Biochemist: The target is a YCII-related domain-containing protein from Nostoc sphaeroides: MSQLFAVVVATVREYYDYKNAHPEHDLNQLAWFREQYEKGTLLCCGPFFPHDGTGLWVIQAENLEAAQAIVNSSPRVRDGMLADSARVVKWEVHIGRDRFESVNR

The starting binder is a nanobody: QVQLQESGGGLVQAGGSLRLSCTASGRVDRIYIMGWFRQAPGKDREFVAAISKNGKTTDNAGSVKGRFTISRDNAKNTVYLQMNSLKPEDTAVYYCAAVEADDDDVWLDELYWGQGTQVTVSS

The two are predicted to dock like this:
């Protein structure tokens, strides 16, 4: 509700081997996405095309520190599957914010 | 469309055992991970166990390691959770979960949940 953040993510090179060896990883990550969406902290997420392990999460939080804490609670971060190039940046939506609010219904 | 139905919950004494079952129906050919979560009143849902499609790779939460065993029968699209040495803190609603692969989504697959089955462990 307070502020929006773009989380530009990339998975590490090892992700595919890791997920095959650790069935809990993607299960926990998908459960985490659904929980954050139901709480209203995650507004949307998805991979970029063409698929190269990069994507975008849009979250809302009071400030950057809170947004980073949300991201750090994800299984992707806890299991070391997000690349160091991942960024959490404040995203000032000047046009179209109301459309995010109607999508979350 | 995948539907999950849990069974096998109930009331059991501390130290006892239960076996939960979860059967998947609908479009089950692309399910590759199945697992269990649980939620006690007033607490967040927590991971319990997961099993890979071929059944060869499993993982359990640390709190249940050595006591709970996950297995699956792919011919029946069913996953099992054998719960031994049950403790009162294992009391929760247990939810089956399944992940359907999305070939175009490198990090976001479709997640399905069952309705849950109650497990109550009395002291």
């Amino acid at each position: 509700m307070s502020q929006l953040f773009a989380v530009v993510v990339a998975t590490v090179r090892e992700y595919y081997d890791y997920k095959n060896a650790h069935p809990e990883h993607d299960l926990n990550q998908l459960a985490w996405f659904r929980e954050q969406y139901e709480k209203g902290t995650l507004l949307c997420c998805g991979p970029f095309f063409p698929h190269d392990g990069t994507g975008l999460w849009v979250i809302q939080a009071e400030n950057l520190e809170a947004a980073q804490a949300i991201v750090n609670s994800s299984p992707r971060v806890r299991d070391g599957m997000l690349a160091d190039s991942a960024r959490v940046v404040k995203w000032e939506v000047h046009i179209g914010r109301d459309r995010f609010e109607s999508v979350n219904r | 469309q995948v539907q999950l139905q849990e069974s096998g919950g109930g009331l059991v004494q501390a130290g006892g055992s239960l076996r939960l079952s979860c059967t998947a129906s609908g479009r089950v050919d692309r399910i590759y991970i199945m697992g269990w979560f649980r939620q006690a009143p007033g607490k967040d849902r927590e991971f319990v166990a997961a099993i890979s499609k071929n059944g060869k790779t499993t993982d359990n939460a640390g709190s249940v390691k050595g006591r709970f065993t996950i297995s699956r029968d792919n011919a029946k699209n069913t996953v099992y959770l054998q719960m031994n040495s049950l403790k009162p803190e294992d009391t929760a609603v247990y939810y089956c979960a399944a992940v359907e692969a999305d070939d175009d989504d490198v990090w976001l697959d479709e997640l399905y949940w069952g309705q849950g089955t109650q497990v109550t462990v009395s002291s």

How does it sit?

Structural biologist: Mostly against a helical stretch of the target. Numbering runs sequentially along each chain, not by an antibody scheme. The binder's I33, F37, F47, V99, L111 and W113 cover the target's L27, L30 and A31. CDR2 lies by the target's P23 and E24, while CDR3 reaches its Y15, P47 and H51. The binder's E110 forms a salt bridge with target R34. Every structure and binding change here is a computed prediction, not an observation.

Biochemist: The first round is V106->P, in CDR3, where valine packs against target Y15. Should that be considered a gain-of-binding variant?

Structural biologist: No, it is predicted to lose binding, and the model finds no reliable placement for it. Proline restricts the backbone, which may not suit this version of the loop. The starting design remains the baseline.

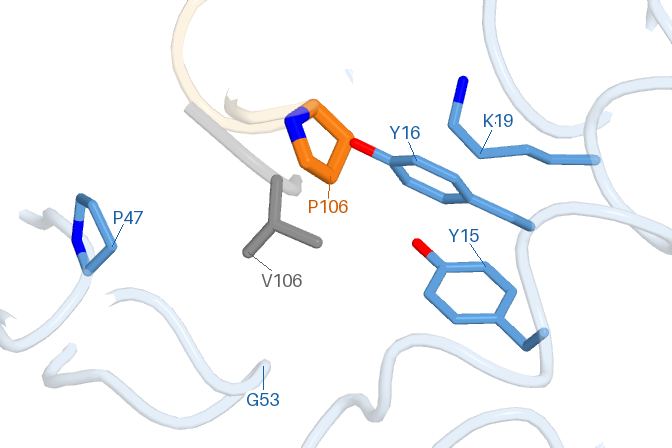
V106->P near target Y15, Y16 and K19, with the old side chain gray, the new one orange and target residues blue. Here and below, any dashes link polar atoms that lie close in one sampled model; the discussion ignores those that don't recur across predictions.

Biochemist: Next is Y32->W/S52->N. In CDR1, Y32 hydrogen-bonds to target D26, and in CDR2, S52 grazes target P23. What would you anticipate?

Structural biologist: A predicted improvement, so this becomes the baseline. W32 packs against and hydrogen-bonds to target N20, and N52 bonds to that residue's backbone. The binder's T58 also gains a hydrogen bond to target E24. The added polar contacts may explain the gain, but neither substitution can be credited alone.

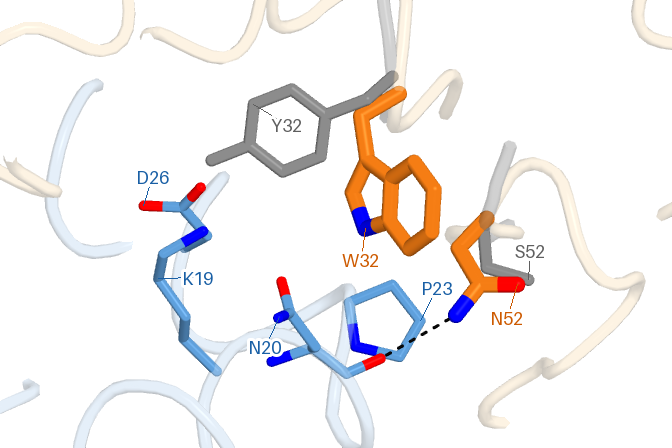
Y32->W/S52->N with target K19, N20, P23 and D26.

Biochemist: I33 in CDR1 rests on target P23, D26 and L27. Is I33->Y stronger or weaker than the baseline?

Structural biologist: Much weaker in the prediction, with no dependable binding arrangement. An aromatic ring is probably too bulky for a position so close to the helix.

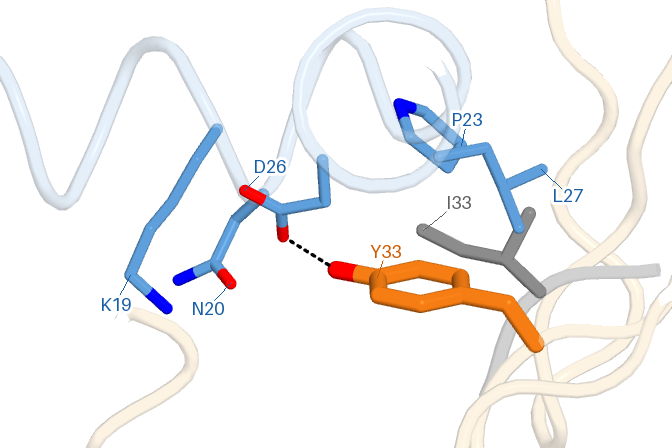
I33->Y with target P23, D26 and L27.

Biochemist: Briefly, L111->V and binding? That CDR3 leucine contacts target L30 and A31.

Structural biologist: It is predicted to impair binding severely, and the complex cannot be modelled with confidence. Valine is also hydrophobic, but is shorter and branches nearer the backbone, so it may fail to reach that nonpolar patch.

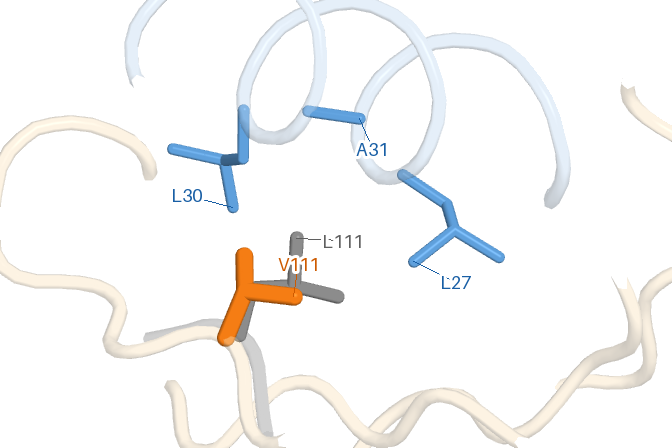
L111->V with target L27, L30 and A31.

Biochemist: Now T58->Y/V99->L/L108->W. T58 touches target P23 and hydrogen-bonds to E24, V99 sits on target L27 and L30, and L108 brushes target H51. Does this gain binding?

Structural biologist: No, a large loss is predicted, and the placement is uncertain. All three side chains grow, so crowding is plausible, though I cannot assign it to any one.

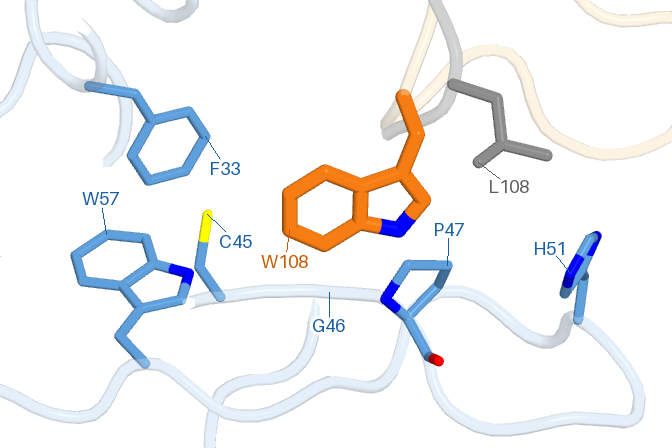
L108->W with target F33, P47, H51 and W57.

Biochemist: What would you expect from A50->R/V99->P/D105->R? A50 lies against target P23, V99 against L27 and L30, and D105 against P47 and H51.

Structural biologist: A steep computed decline, without a trustworthy model of the complex. Arginine could overfill the alanine's space, or proline could distort the base of CDR3, but the effects are inseparable here.

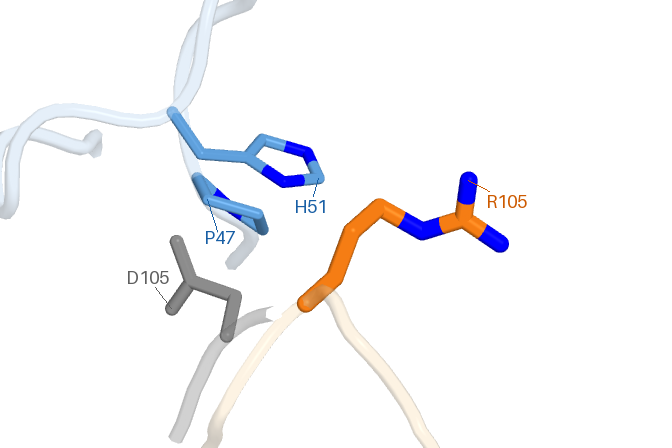
D105->R, laid onto the earlier design's pose, with target P47 and H51.

Biochemist: Take I51->V/V99->R/D105->H. I51 in CDR2 only skims target P23, while V99 and D105 have the contacts just described. Stronger or weaker?

Structural biologist: Weaker, the model says. V51 has no persistent contact, and H105 keeps only target H51. R99 forms a salt bridge with target D26, but leaves L27 and approaches the positive K19. The new ion pair may not repay the lost hydrophobic packing, although the other substitutions could contribute.

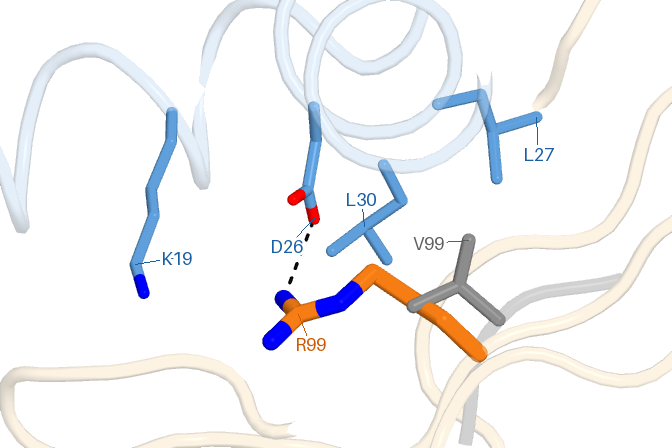
V99->R with target K19, D26, L27 and L30.

Biochemist: D109 in CDR3 has a salt bridge with target K19 and sits near target D26. What does D109->L do to binding?

Structural biologist: It improves predicted binding and becomes the baseline. L109 makes no steady contact itself, but the neighboring L108 now packs on target D26 and L30. I infer that removing the repulsion from D26 lets the loop settle against the helix, outweighing the lost salt bridge.

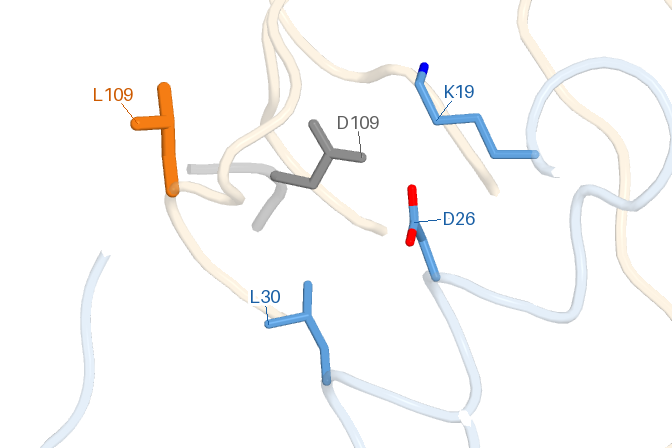
D109->L with target K19, D26 and L30.

Biochemist: On this baseline, V106 only lightly touches target Y16 and K19. Is V106->P a gain-of-binding variant here?

Structural biologist: No, predicted binding is about neutral, so the baseline keeps valine. P106 packs against target Y16, and the binder's D105 gains a hydrogen bond to target H51, with no net benefit. Tolerance for proline seems to depend on the rest of the design.

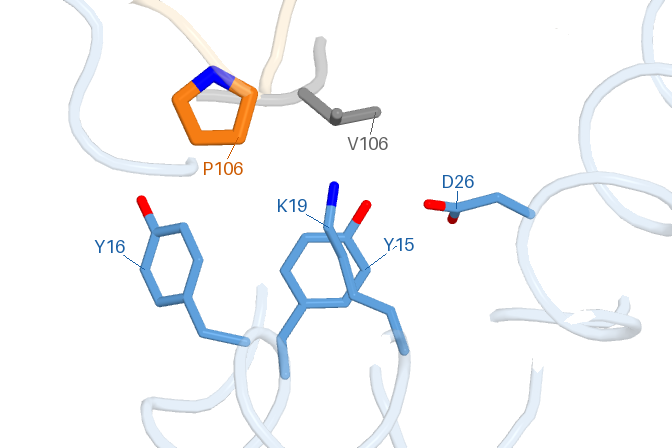
V106->P with target Y15, Y16, K19 and D26.

Biochemist: Then T57->K/D105->Y/W107->D. T57 in CDR2 grazes target A21 and P23. In CDR3, D105 grazes target H51, and W107 packs on target P47 and H51. What do you anticipate?

Structural biologist: An improvement in predicted binding, and all three carry forward. K57 packs on target A21 and P23, and D107 retains H51. Y105 lies against target K19 and N20, hydrogen-bonding to D26 and, through a backbone bond, to K19. Tyrosine suits such a spot, offering a ring for packing and a hydroxyl for a carboxylate. Still, the gain belongs to the trio, and it comes despite binder N52 losing its bond to target N20.

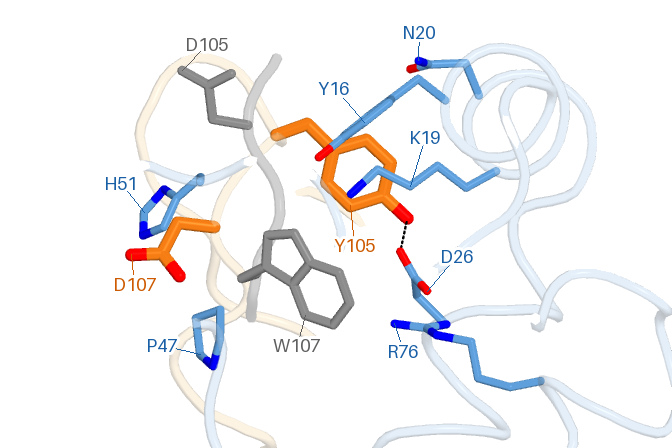
D105->Y and W107->D with target K19, N20, D26, P47 and H51.

Biochemist: W32 now has no lasting target contact, while L108 rests on target D26 and L30. How does W32->Y/L108->N compare with the baseline?

Structural biologist: It is predicted to be far weaker. Y32 hydrogen-bonds to target D26, but N108 holds no steady contact, and the binder's D59 loses its contacts with target H22, P23 and the backbone of E24. Losing the leucine's packing may matter, but this pair cannot establish that.

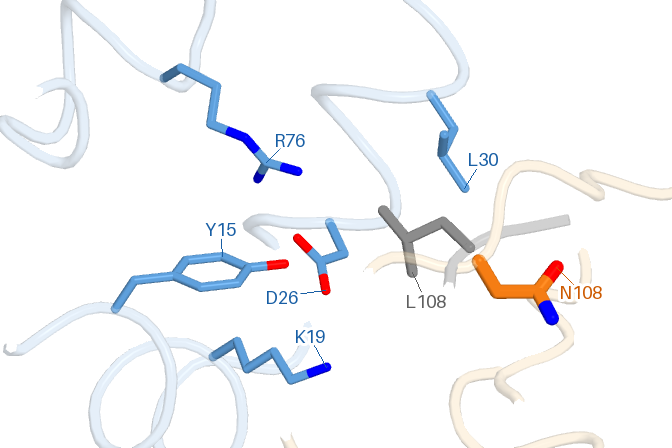
L108->N with target K19, D26 and L30.

Biochemist: And L108->N alone, replacing that same leucine on target D26 and L30?

Structural biologist: It sharply impairs predicted binding. N108 moves to target P47, and the binder's Y105 loses its hydrogen bond to target D26. This substitution is thus enough for a large loss, probably because a polar amide cannot replace leucine against L30.

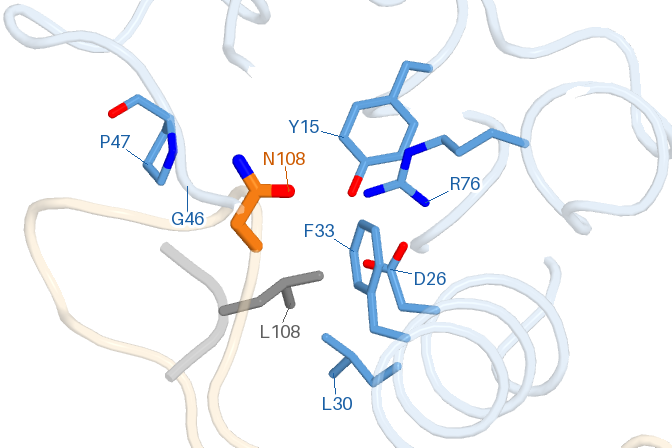
L108->N with target D26, L30 and P47.

Biochemist: I33 currently packs against target P23 and L27. Should I33->V count as a gain?

Structural biologist: No, the model gives a large loss. V33 still touches both residues, although the binder's K57 and D59 lose contacts around target A21 to P23. The contacts at position 33 don't explain the drop. Since tyrosine also fares badly, a close fit to isoleucine's size seems likely.

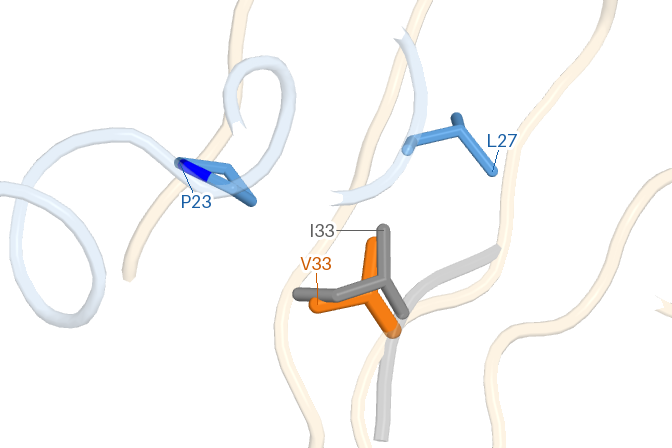
I33->V with target P23 and L27.

Biochemist: What would you anticipate from V106->P with Y105 beside it? The valine now just brushes target Y16, K19 and H51.

Structural biologist: A large predicted decline. P106 packs on target Y16, but Y105 loses its packing and backbone hydrogen bond with target K19, and gains contact with H51. In this setting, proline appears to pull its neighbor out of place.

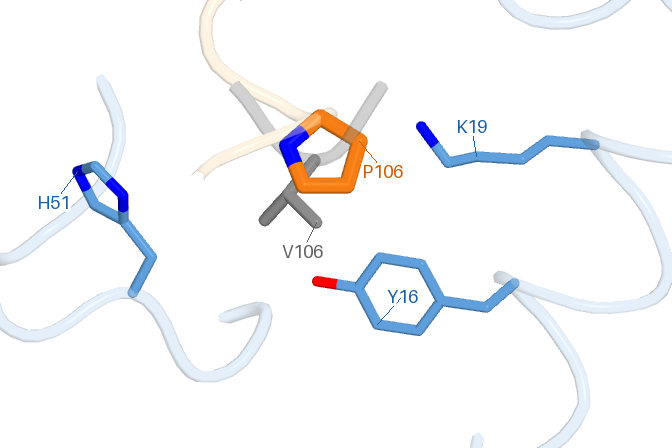
V106->P with target Y16, K19 and H51.

Biochemist: A50 in CDR2 sits against target P23 and E24. Is A50->Y stronger or weaker?

Structural biologist: Far weaker by prediction, and no convincing placement emerges. There is probably room for little more than a methyl group, which also fits the loss in the variant containing arginine here.

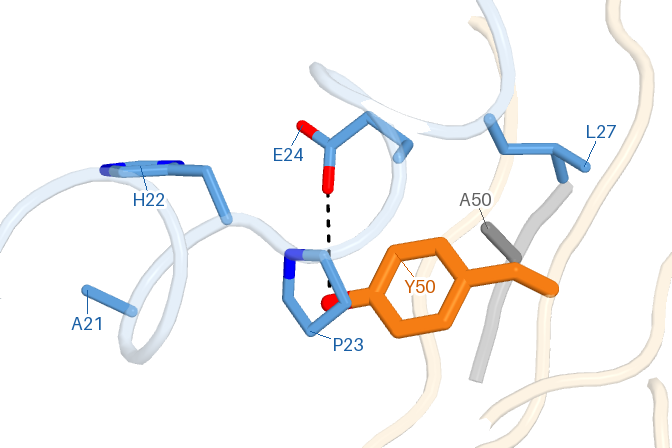
A50->Y with target P23, E24 and L27.

Biochemist: Briefly, A101->E? That CDR3 alanine has no steady contact with the target.

Structural biologist: It greatly impairs computed binding. E101 makes no steady contact either, but the binder shifts, with D59 losing contacts at target H22 to E24 and D107 meeting target F33. The effect looks indirect, perhaps through loop shape or added negative charge.

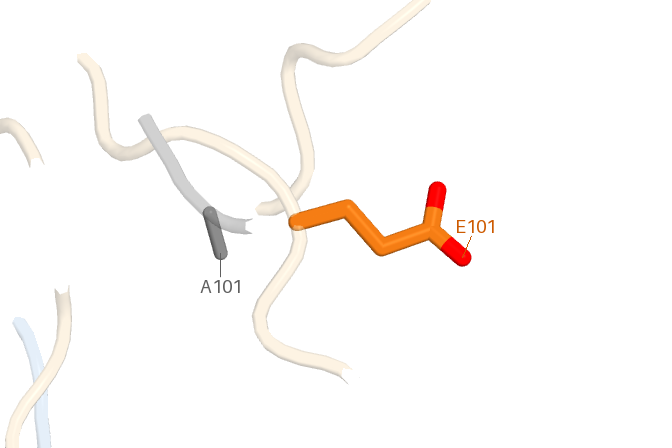
A101->E, with no target residue close enough to be drawn.

Biochemist: Consider V106->P/L108->N, with valine skimming target Y16, K19 and H51, and leucine packing on target D26 and L30. Does the pair gain binding?

Structural biologist: No, it is predicted to lose a great deal. P106 meets target Y16, N108 only grazes P47 and H51, and Y105 again loses its hold on K19. The binder's L109 moves onto target D26 and L30, but apparently cannot compensate.

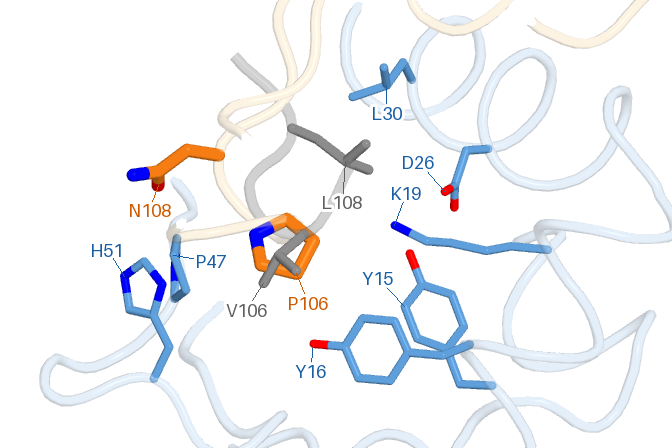
V106->P/L108->N with target Y16, K19, D26, L30, P47 and H51.

Biochemist: What would you expect from W32->Y/V106->P/L108->N? W32 has no steady contact, and the other two start as before.

Structural biologist: A predicted decline, though milder than with either pair, so the baseline stands. Y32 packs on target K19 and hydrogen-bonds to D26, P106 touches Y16 and makes a backbone bond with K19, and N108 rests on H51. These contacts may partly offset the missing leucine packing, so the substitutions do not seem simply additive.

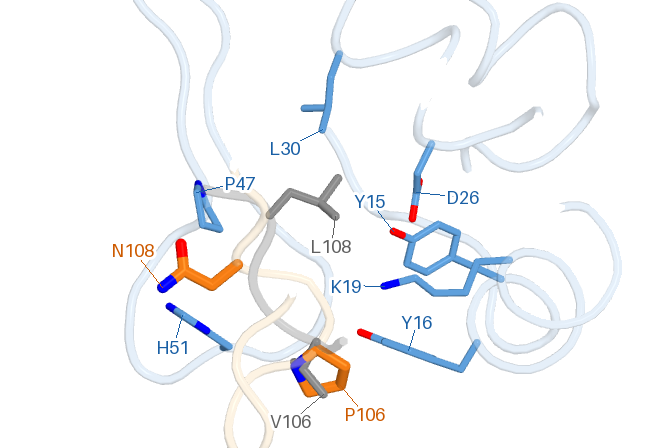
V106->P and L108->N with target Y16, K19, D26, L30 and H51.

Biochemist: D29 in CDR1 makes no lasting contact with the target. Is D29->F stronger or weaker?

Structural biologist: Neither, it is predicted to be about on par, and is not kept. F29 also stays clear of the target, which presumably leaves its ring nothing to contribute.

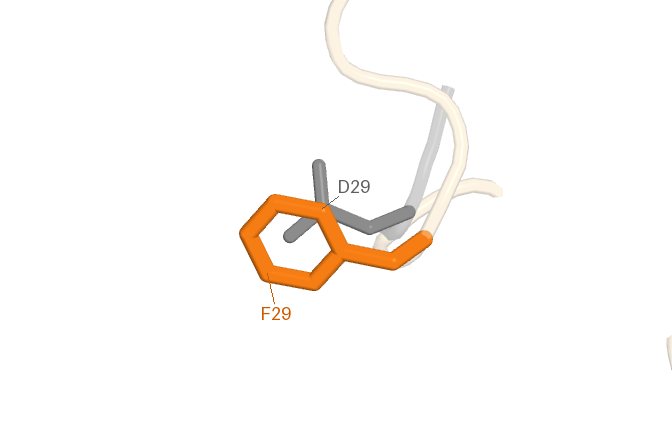
D29->F, with no target residue close enough to be drawn.

Biochemist: Which design is best overall?

Structural biologist: The one carrying Y32->W/S52->N/T57->K/D105->Y/W107->D/D109->L. Its interface is confidently modelled, and its predicted binding is far better than the start's.

Its sequence is: QVQLQESGGGLVQAGGSLRLSCTASGRVDRIWIMGWFRQAPGKDREFVAAINKNGKKTDNAGSVKGRFTISRDNAKNTVYLQMNSLKPEDTAVYYCAAVEADDDYVDLLELYWGQGTQVTVSS

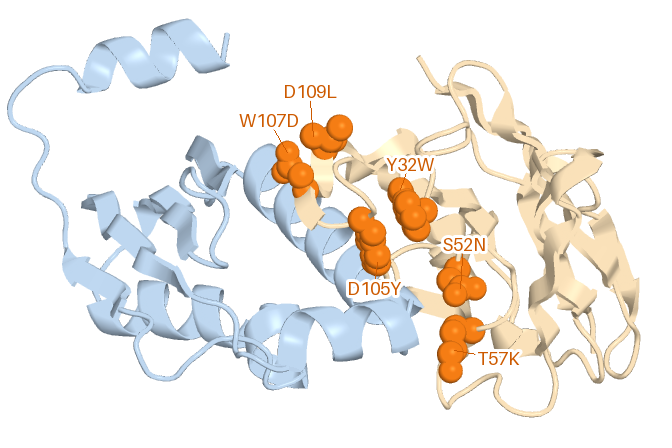
The whole final complex, with the target pale blue, the binder pale orange and side chains that differ from the start as orange spheres.

Biochemist: So what does this target want from a binder?

Structural biologist: The predictions favor closely fitted hydrophobic side chains over the target's P23, L27, L30 and A31. On the binder, that means isoleucine at 33, a small residue at 50, and leucines at 108 and 111, alongside F37, F47, V99 and W113.

Around that core, the favored design sets Y105 against target K19, N20 and D26, K57 and D59 along target A21 to E24, and E110 opposite target R34, though none of these is tested alone. Near target D26, the predictions prefer leucine to aspartate at binder position 109, even at the cost of a salt bridge.

They argue against resizing the core side chains, or placing asparagine at 108, glutamate at 101, or proline at 106 beside Y105. Extra hydrogen bonds or ion pairs do not make up for lost core packing in these models.